# Substitutions in a minibinder against McjB

The target is the microcin J25-processing protein McjB from Escherichia coli.

Target sequence: MIRYCLTSYREDLVILDIINDSFSIVPDAGSLLKERDKLLKEFPQLSYFFDSEYHIGSVSRNSDTSFLEERWFLPEPDKTLYKCSLFKRFILLLKVFYYSWNIEKKGMAWIFISNKKENRLYSLNEEHLIRKEISNLSIIFHLNIFKSDCLTYSYALKRILNSRNIDAHLVIGVRTQPFYSHSWVEVGGQVINDAPNMRDKLSVIAEI

Starting binder sequence: MSKEYRILLTIEGPRDPEKITLTIEVFNENGDMVEKVIKGPDEARKFDRNYFPPYVEELIKRL

Folding the sequences together gives this model.
């Protein structure tokens, strides 16, 4: 399992420790993201990060600092698409409790350990199914008795879509000025449960 | 030679505003830690890299 994920935001190097669920910021090291030897020469205190397997994420496409609403809201359900049997609602609620409880108790590490590699049959034109699942999940999240945040919602959505053979990716982004970390879901390179320009504003540090 | 110090900032528990912490570690050019400061949730939630340099300069002056 990879423990550390790295990216840069402007002049800052950012390191995610999946085990400790923590972000480390190294000012003035961002340009050295891909230059390991030079990085360790100038910042020898970082040597322990490179003793284990690590991942390098992608950098924000244009480092846009324009306003980003930092307050997370549940994606709004489309009332015209919401039709879900009581049995399916109950099963979805149990899944939401299962994911939420594990993330709350075991942290981000559980997400990376529990992530399954799926052999995906090609599926075209799944927009309607994605909208339906978002609507169902948003309604059920109002009943969630555990902590609800963007990470928990996005992981649940990824798992649900993956179970329907949709290649959904959980994406974790970060910025340092001011510090903000956020999670969302992408299908086919498109953000499905948040603003479409997330990668323009945040550097991607991890993608599952 | 104040330029010889290196800074590592660590934010733990960023998803919990009541338990989030900010740890500031200062290292010399050899990688040895010379100062460590831990800030509680009030300061950790307000962390902004843009306002950090004056605070770090005050911290280093005590070294």

All structures and binding outcomes described here are predictions, with no measured affinities behind them.

## I11V and E12A

Together, I11V and E12A are predicted to be harmless, and the starting design remains the template, the best design so far. Both sit in the binder's first strand. Valine at 11 keeps isoleucine's backbone hydrogen bond with target F23 and its contact with target F179, so a smaller branched side chain appears sufficient. Alanine at 12 largely gives up glutamate's contact with target S22, while binder G13 gains a backbone hydrogen bond with target D21.

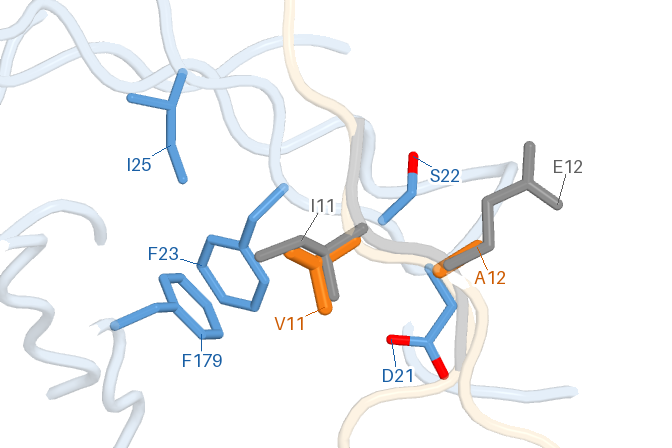
I11V and E12A near target D21, S22, F23, I25 and F179, with old side chains gray, new ones orange and target residues blue. Each close-up shows one of several predicted models, with close polar atoms joined by dashes; only those that persist from model to model count as bonds in the text.

## I7V, L8Q and I20V

The candidate carrying I7V, L8Q and I20V comes out far behind in the prediction and is dropped. In the template's first strand, I7 rests against target P27 and L8 only grazes the area around target V26 and L46. Binder I20, in a loop, has no stable target contact. The new complex cannot be modelled with confidence, so contacts cannot show which substitution is responsible.

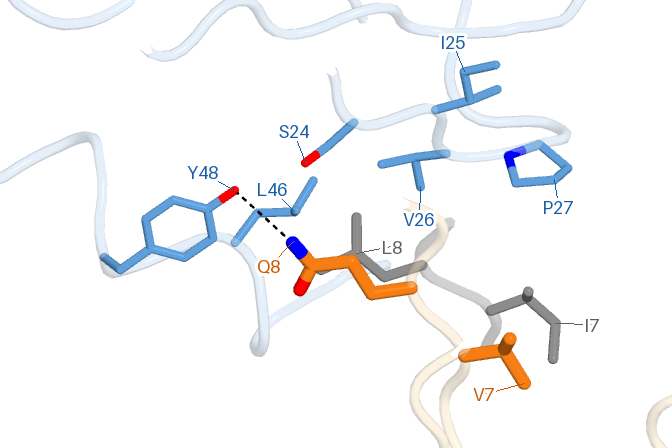
L8Q and I7V with target S24, I25, V26, P27, L46 and Y48.

## F27T

F27T is predicted to be harmful and is not kept. On the binder's second strand, F27 lies against Q45 in a target helix, whereas threonine makes no lasting contact. The short side chain probably cannot span the gap that the aromatic ring fills. Binder R15 also loses its salt bridge with target D21.

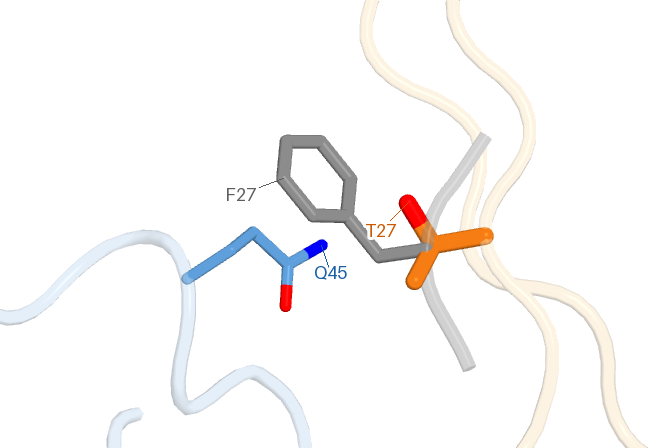
F27T beside target Q45.

## I7V, N30K and D48L

With I7V, N30K and D48L, the modelled interaction gets stronger, and this candidate becomes the template. V7 retains the contact with target P27, and loop residue 30 only brushes target P44 before and after. In the binder's first helix, residue 48 shifts its contact from target P178 to F179, while binder I11 gains packing against target F23 and I25. Leucine plausibly suits this nonpolar patch better than a charged aspartate, although the gain cannot be assigned to any one substitution.

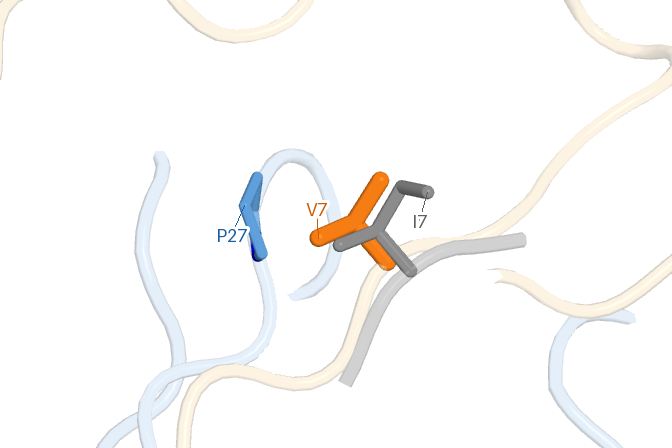
I7V beside target P27.

## L48I

L48I leaves the prediction about level, so the template keeps leucine. Isoleucine also lies against target F179 and adds a backbone hydrogen bond with it, but the binder's first strand loses some packing on target F23, I25 and P27. Either aliphatic side chain seems to suit the neighboring aromatic ring.

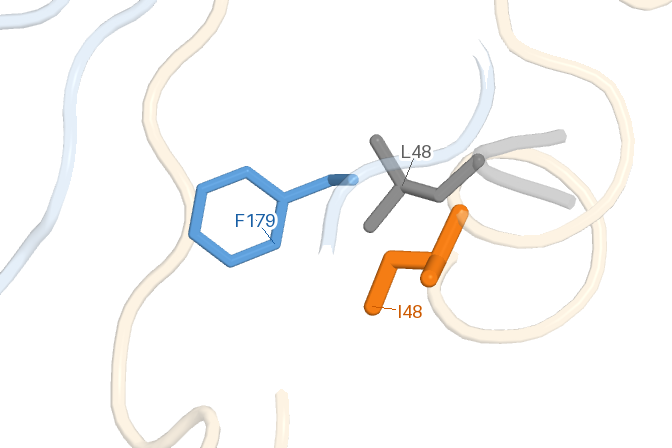
L48I beside target F179.

## M1I, F27Y and Y51Q

The combination of M1I, F27Y and Y51Q is predicted to be harmless but is not carried forward. I1 reaches target P27 and D28, and Y27 preserves the ring contact with target Q45. In the loop after the first helix, Y51 hydrogen bonds to target D12 and touches target I25, T176 and Q177; glutamine keeps almost none of this. Binder F52 gains contact with target I25 and P27, which may compensate.

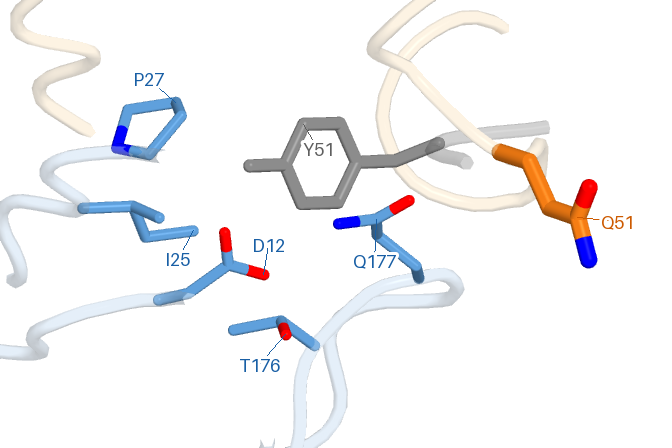
Y51Q with target D12, I25, P27, T176 and Q177.

## E29W

E29W makes no appreciable difference to the modelled interaction, and the template stands. Glutamate and tryptophan alike only skim target P44 from this binder loop. The large ring finds no surface to cover, consistent with a position at the margin of the interface.

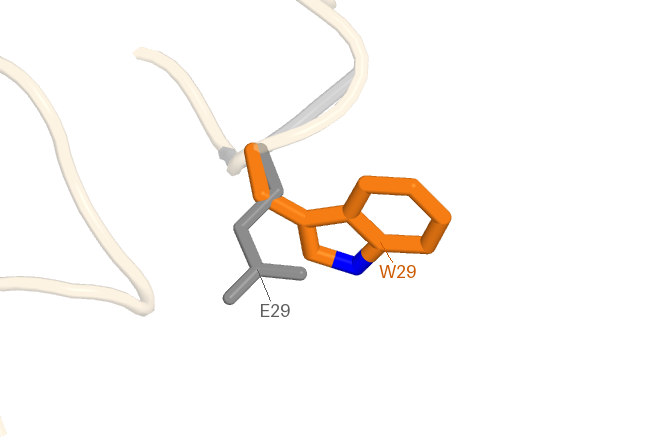
E29W, with no target residue near enough to be drawn.

## L8Q

On its own, L8Q is predicted to be harmless, and the template retains L8. Glutamine settles against target V26, which leucine only grazes, while binder R6, V7 and I11 each lose some packing. The earlier setback with I7V, L8Q and I20V may therefore stem from I20V or from the combination, though the template has changed in between.

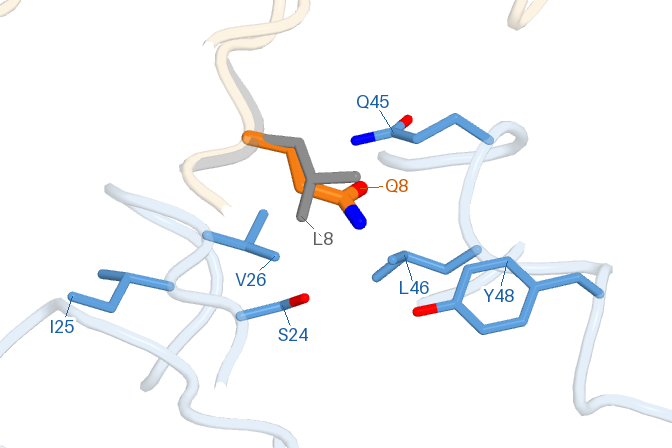
L8Q with target S24, I25, V26, Q45, L46 and Y48.

## V7I, E12T and G31V

V7I, E12T and G31V together are predicted to be very harmful and are discarded. In the template, V7 contacts target P27, E12 lies at the edge of target S22, and G31 skirts target P44 and Q45. The candidate has no reliable bound model for comparison. Since the starting design accommodates I7, suspicion falls more on the other substitutions. Valine might disfavor a loop shape that glycine allows at 31, but no candidate isolates that effect.

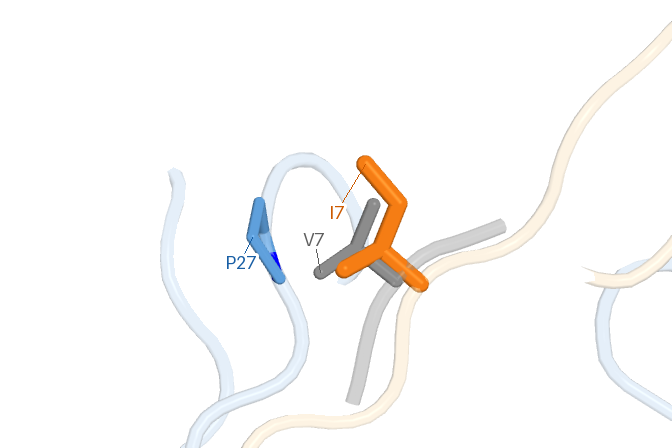
V7I beside target P27.

## L8I and Y51G

The candidate with L8I and Y51G comes out even in the prediction and does not replace the template. I8 makes closer contact with target V26 and Q45. Glycine at 51 removes the tyrosine's hydrogen bond to target D12 and its surrounding packing, while binder F47 gains contact with target I25 and F179. Again, a well-connected tyrosine appears replaceable, perhaps because other side chains cover part of the same surface.

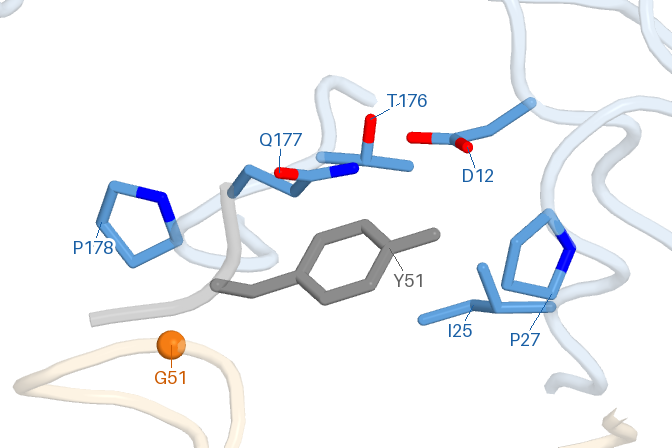
Y51G with target D12, I25, P27, T176, Q177 and P178.

## V7W

With V7W, the modelled interaction is essentially unchanged, so valine stays. Tryptophan rests on target P27, as valine does. Binder K3 and R49 gain contacts with target D28 and E69, respectively, but R6, L9 and I11 lose some packing. Position 7 seems to have room for bulk without rewarding it.

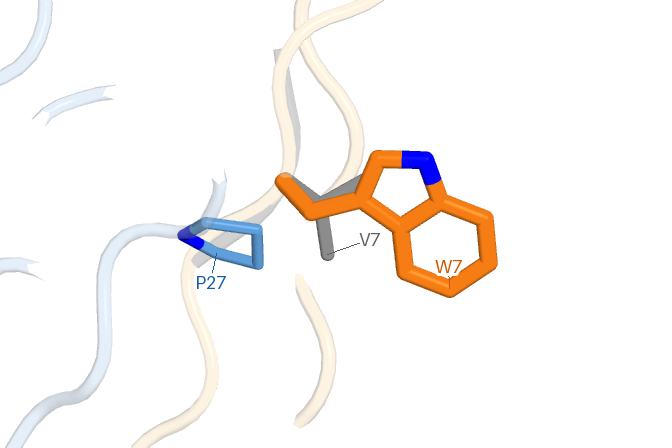
V7W beside target P27.

## Y51G and P53T

Pairing Y51G with P53T puts the candidate ahead in the prediction, and both substitutions enter the template. In the binder's second helix, P53 simply leans on target Q177, whereas threonine hydrogen bonds to it through both backbone and side chain. Unlike proline, threonine offers a backbone NH and a hydroxyl, both suitable partners for glutamine's amide.

The Y51 contacts largely disappear, but binder F52 now lies against target I25 and P27 and forms a backbone hydrogen bond to target Q177. Because Y51G brings no gain alongside L8I, the benefit probably involves T53, possibly helped by the flexibility of glycine. P53T is not tested alone.

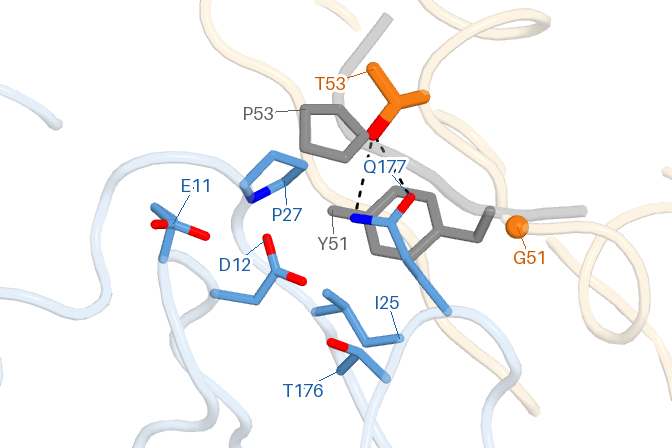
Y51G and P53T with target E11, D12, I25, P27, T176 and Q177.

## E12Y and R15W

E12Y and R15W are predicted to be jointly harmless, and neither is adopted. Y12 meets target S22. In the loop after the first strand, R15 forms a salt bridge with target D21 and touches target L151. Tryptophan trades that charge pair for a broad surface including target F23, M108, L151 and I172. The added packing brings no net gain, perhaps because the salt bridge and some packing by binder V7, L9 and I11 are lost.

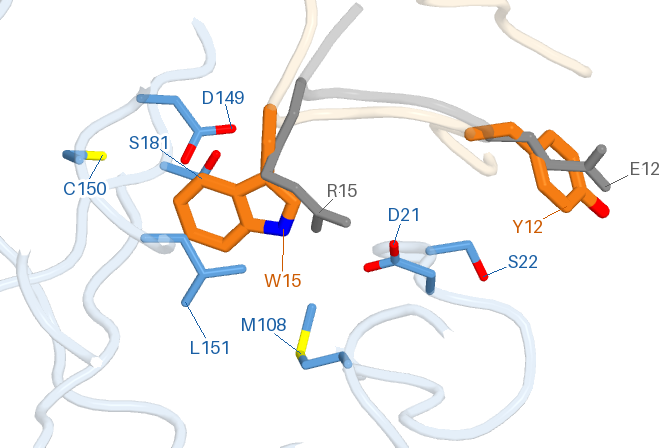
R15W and E12Y with target D21, S22, M108, D149, C150, L151 and S181.

## R49K and T53S

The prediction holds steady with R49K and T53S, leaving the template as it is. Residue 49, in the first helix, has only marginal contact here as either arginine or lysine. S53 reproduces threonine's hydrogen bonds to target Q177, although binder F52 loses its own. This suggests that the hydroxyl and backbone at 53 matter more than threonine's methyl group.

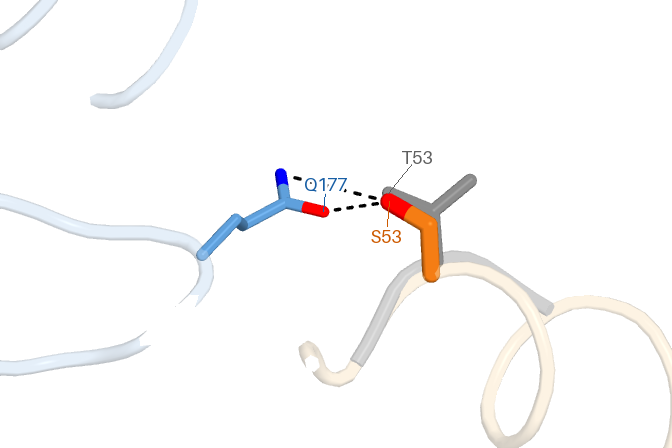
T53S beside target Q177.

## L8I

L8I alone comes out level in the prediction and is not retained. Isoleucine fits against target V26, Q45 and L46, where leucine makes at most glancing contact. Meanwhile, binder R6 loses its salt bridge with target E42, and V7 loses its packing on target P27. Gains and losses along the strand may cancel.

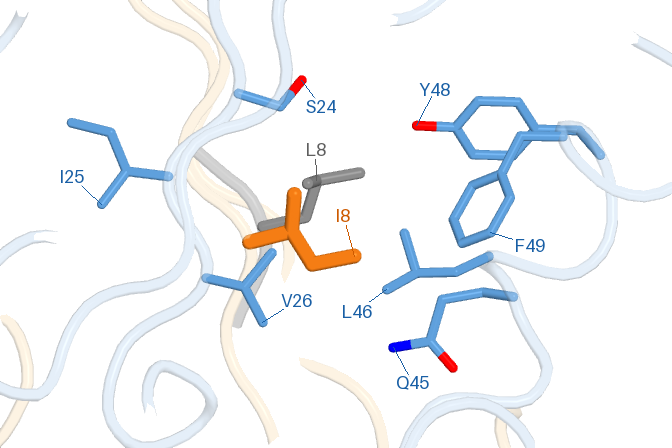
L8I with target S24, I25, V26, Q45, L46, Y48 and F49.

## K30L

With K30L, the modelled interaction gets much weaker, so lysine stays. Both side chains only brush target P44, and the local contacts do not explain so large an effect. Farther away, binder R6 loses its salt bridge with target E42 and its contact with target Q45, and I11 loses packing on target F23. Since asparagine and lysine are both accommodated at 30, this loop may need a polar residue.

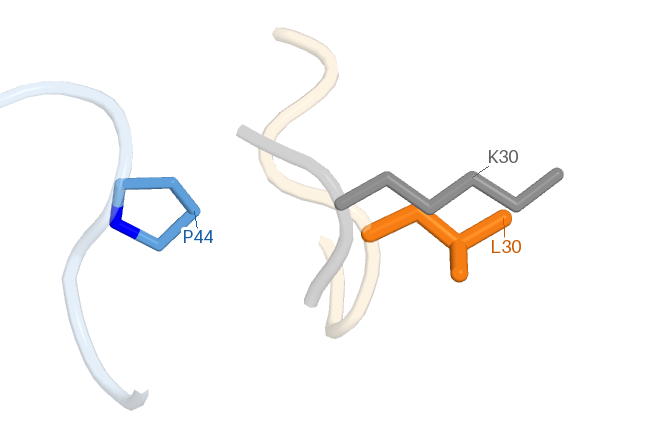
K30L beside target P44.

## F47I

F47I is predicted to be helpful and joins the template. In this background, neither phenylalanine nor isoleucine at this first-helix position holds a consistent contact with the target. The visible gain is that binder F52 reaches target T176. Isoleucine may adjust the binder's internal packing and so the placement of F52, but the contacts do not establish this.

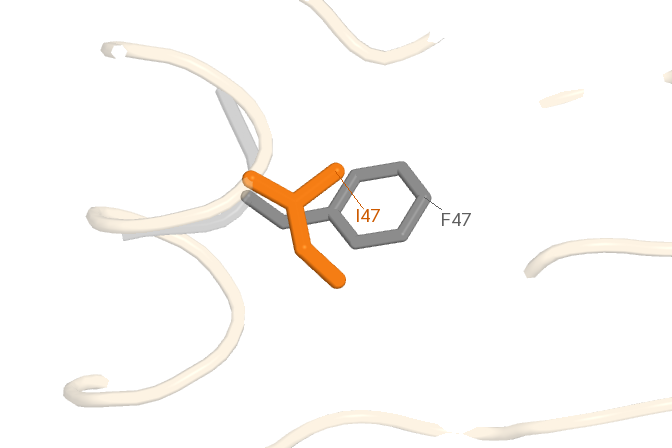
F47I, with no target residue near enough to be drawn.

## R6E and L9F

The candidate with R6E and L9F comes out behind in the prediction and is set aside. R6, in the first strand, forms a salt bridge with target E42 and a hydrogen bond to its backbone. Glutamate still touches target F43 but loses those bonds and places a negative charge near target E42, as binder E4 now does too.

F9 keeps the backbone hydrogen bond with target I25 and the contact with target P27, yet loses leucine's packing on I25. Binder V7 and F52 also lose their packing on target P27. Charge repulsion and crowding by the larger ring are both plausible causes, and this candidate cannot separate them.

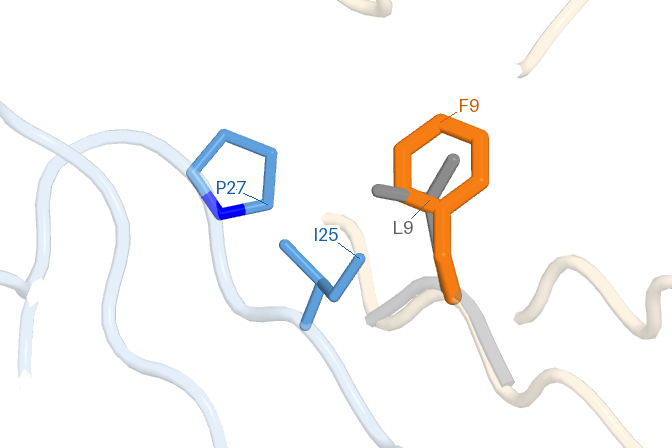
L9F with target I25 and P27.

## I7V, N30K, F47I, D48L, Y51G and P53T combined

The best design overall is the template established by F47I, which carries these six substitutions. It comes out far ahead of the starting design in the prediction, and its interface is modelled with confidence.

Final binder sequence: MSKEYRVLLTIEGPRDPEKITLTIEVFNEKGDMVEKVIKGPDEARKILRNGFTPYVEELIKRL

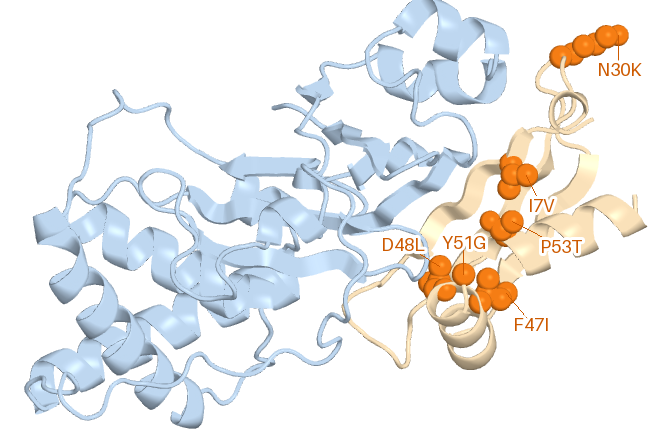
The whole final complex, with the target pale blue, the binder pale orange and side chains that differ from the start as orange spheres.

## What the predictions favor against McjB

The predictions favor a binder strand that pairs with the target's strand, with backbone hydrogen bonds from L9 to target I25 and from I11 to target F23, supported by a hydrogen bond from T10 to target S24. Aliphatic side chains at binder positions 7, 9 and 11 suffice to cover target P27, I25, F23 and F179. Flanking them, R6 pairs with target E42, and R15 with target D21 and D149, although tryptophan at 15 is tolerated alongside E12Y.

Beyond the strand, the models favor an aromatic ring at binder position 27 against target Q45, and leucine or isoleucine at 48 against target F179. They also favor isoleucine at 47, away from direct contact, and a segment in which G51 precedes F52, lying on target I25 and P27, with threonine or serine at 53 hydrogen bonding to target Q177.

The substitutions to avoid are F27T and especially K30L, along with the combinations R6E/L9F, I7V/L8Q/I20V and V7I/E12T/G31V, whose individual effects remain unresolved. Extra bulk at binder position 7 or 29, or closer packing at 8, brings no predicted benefit.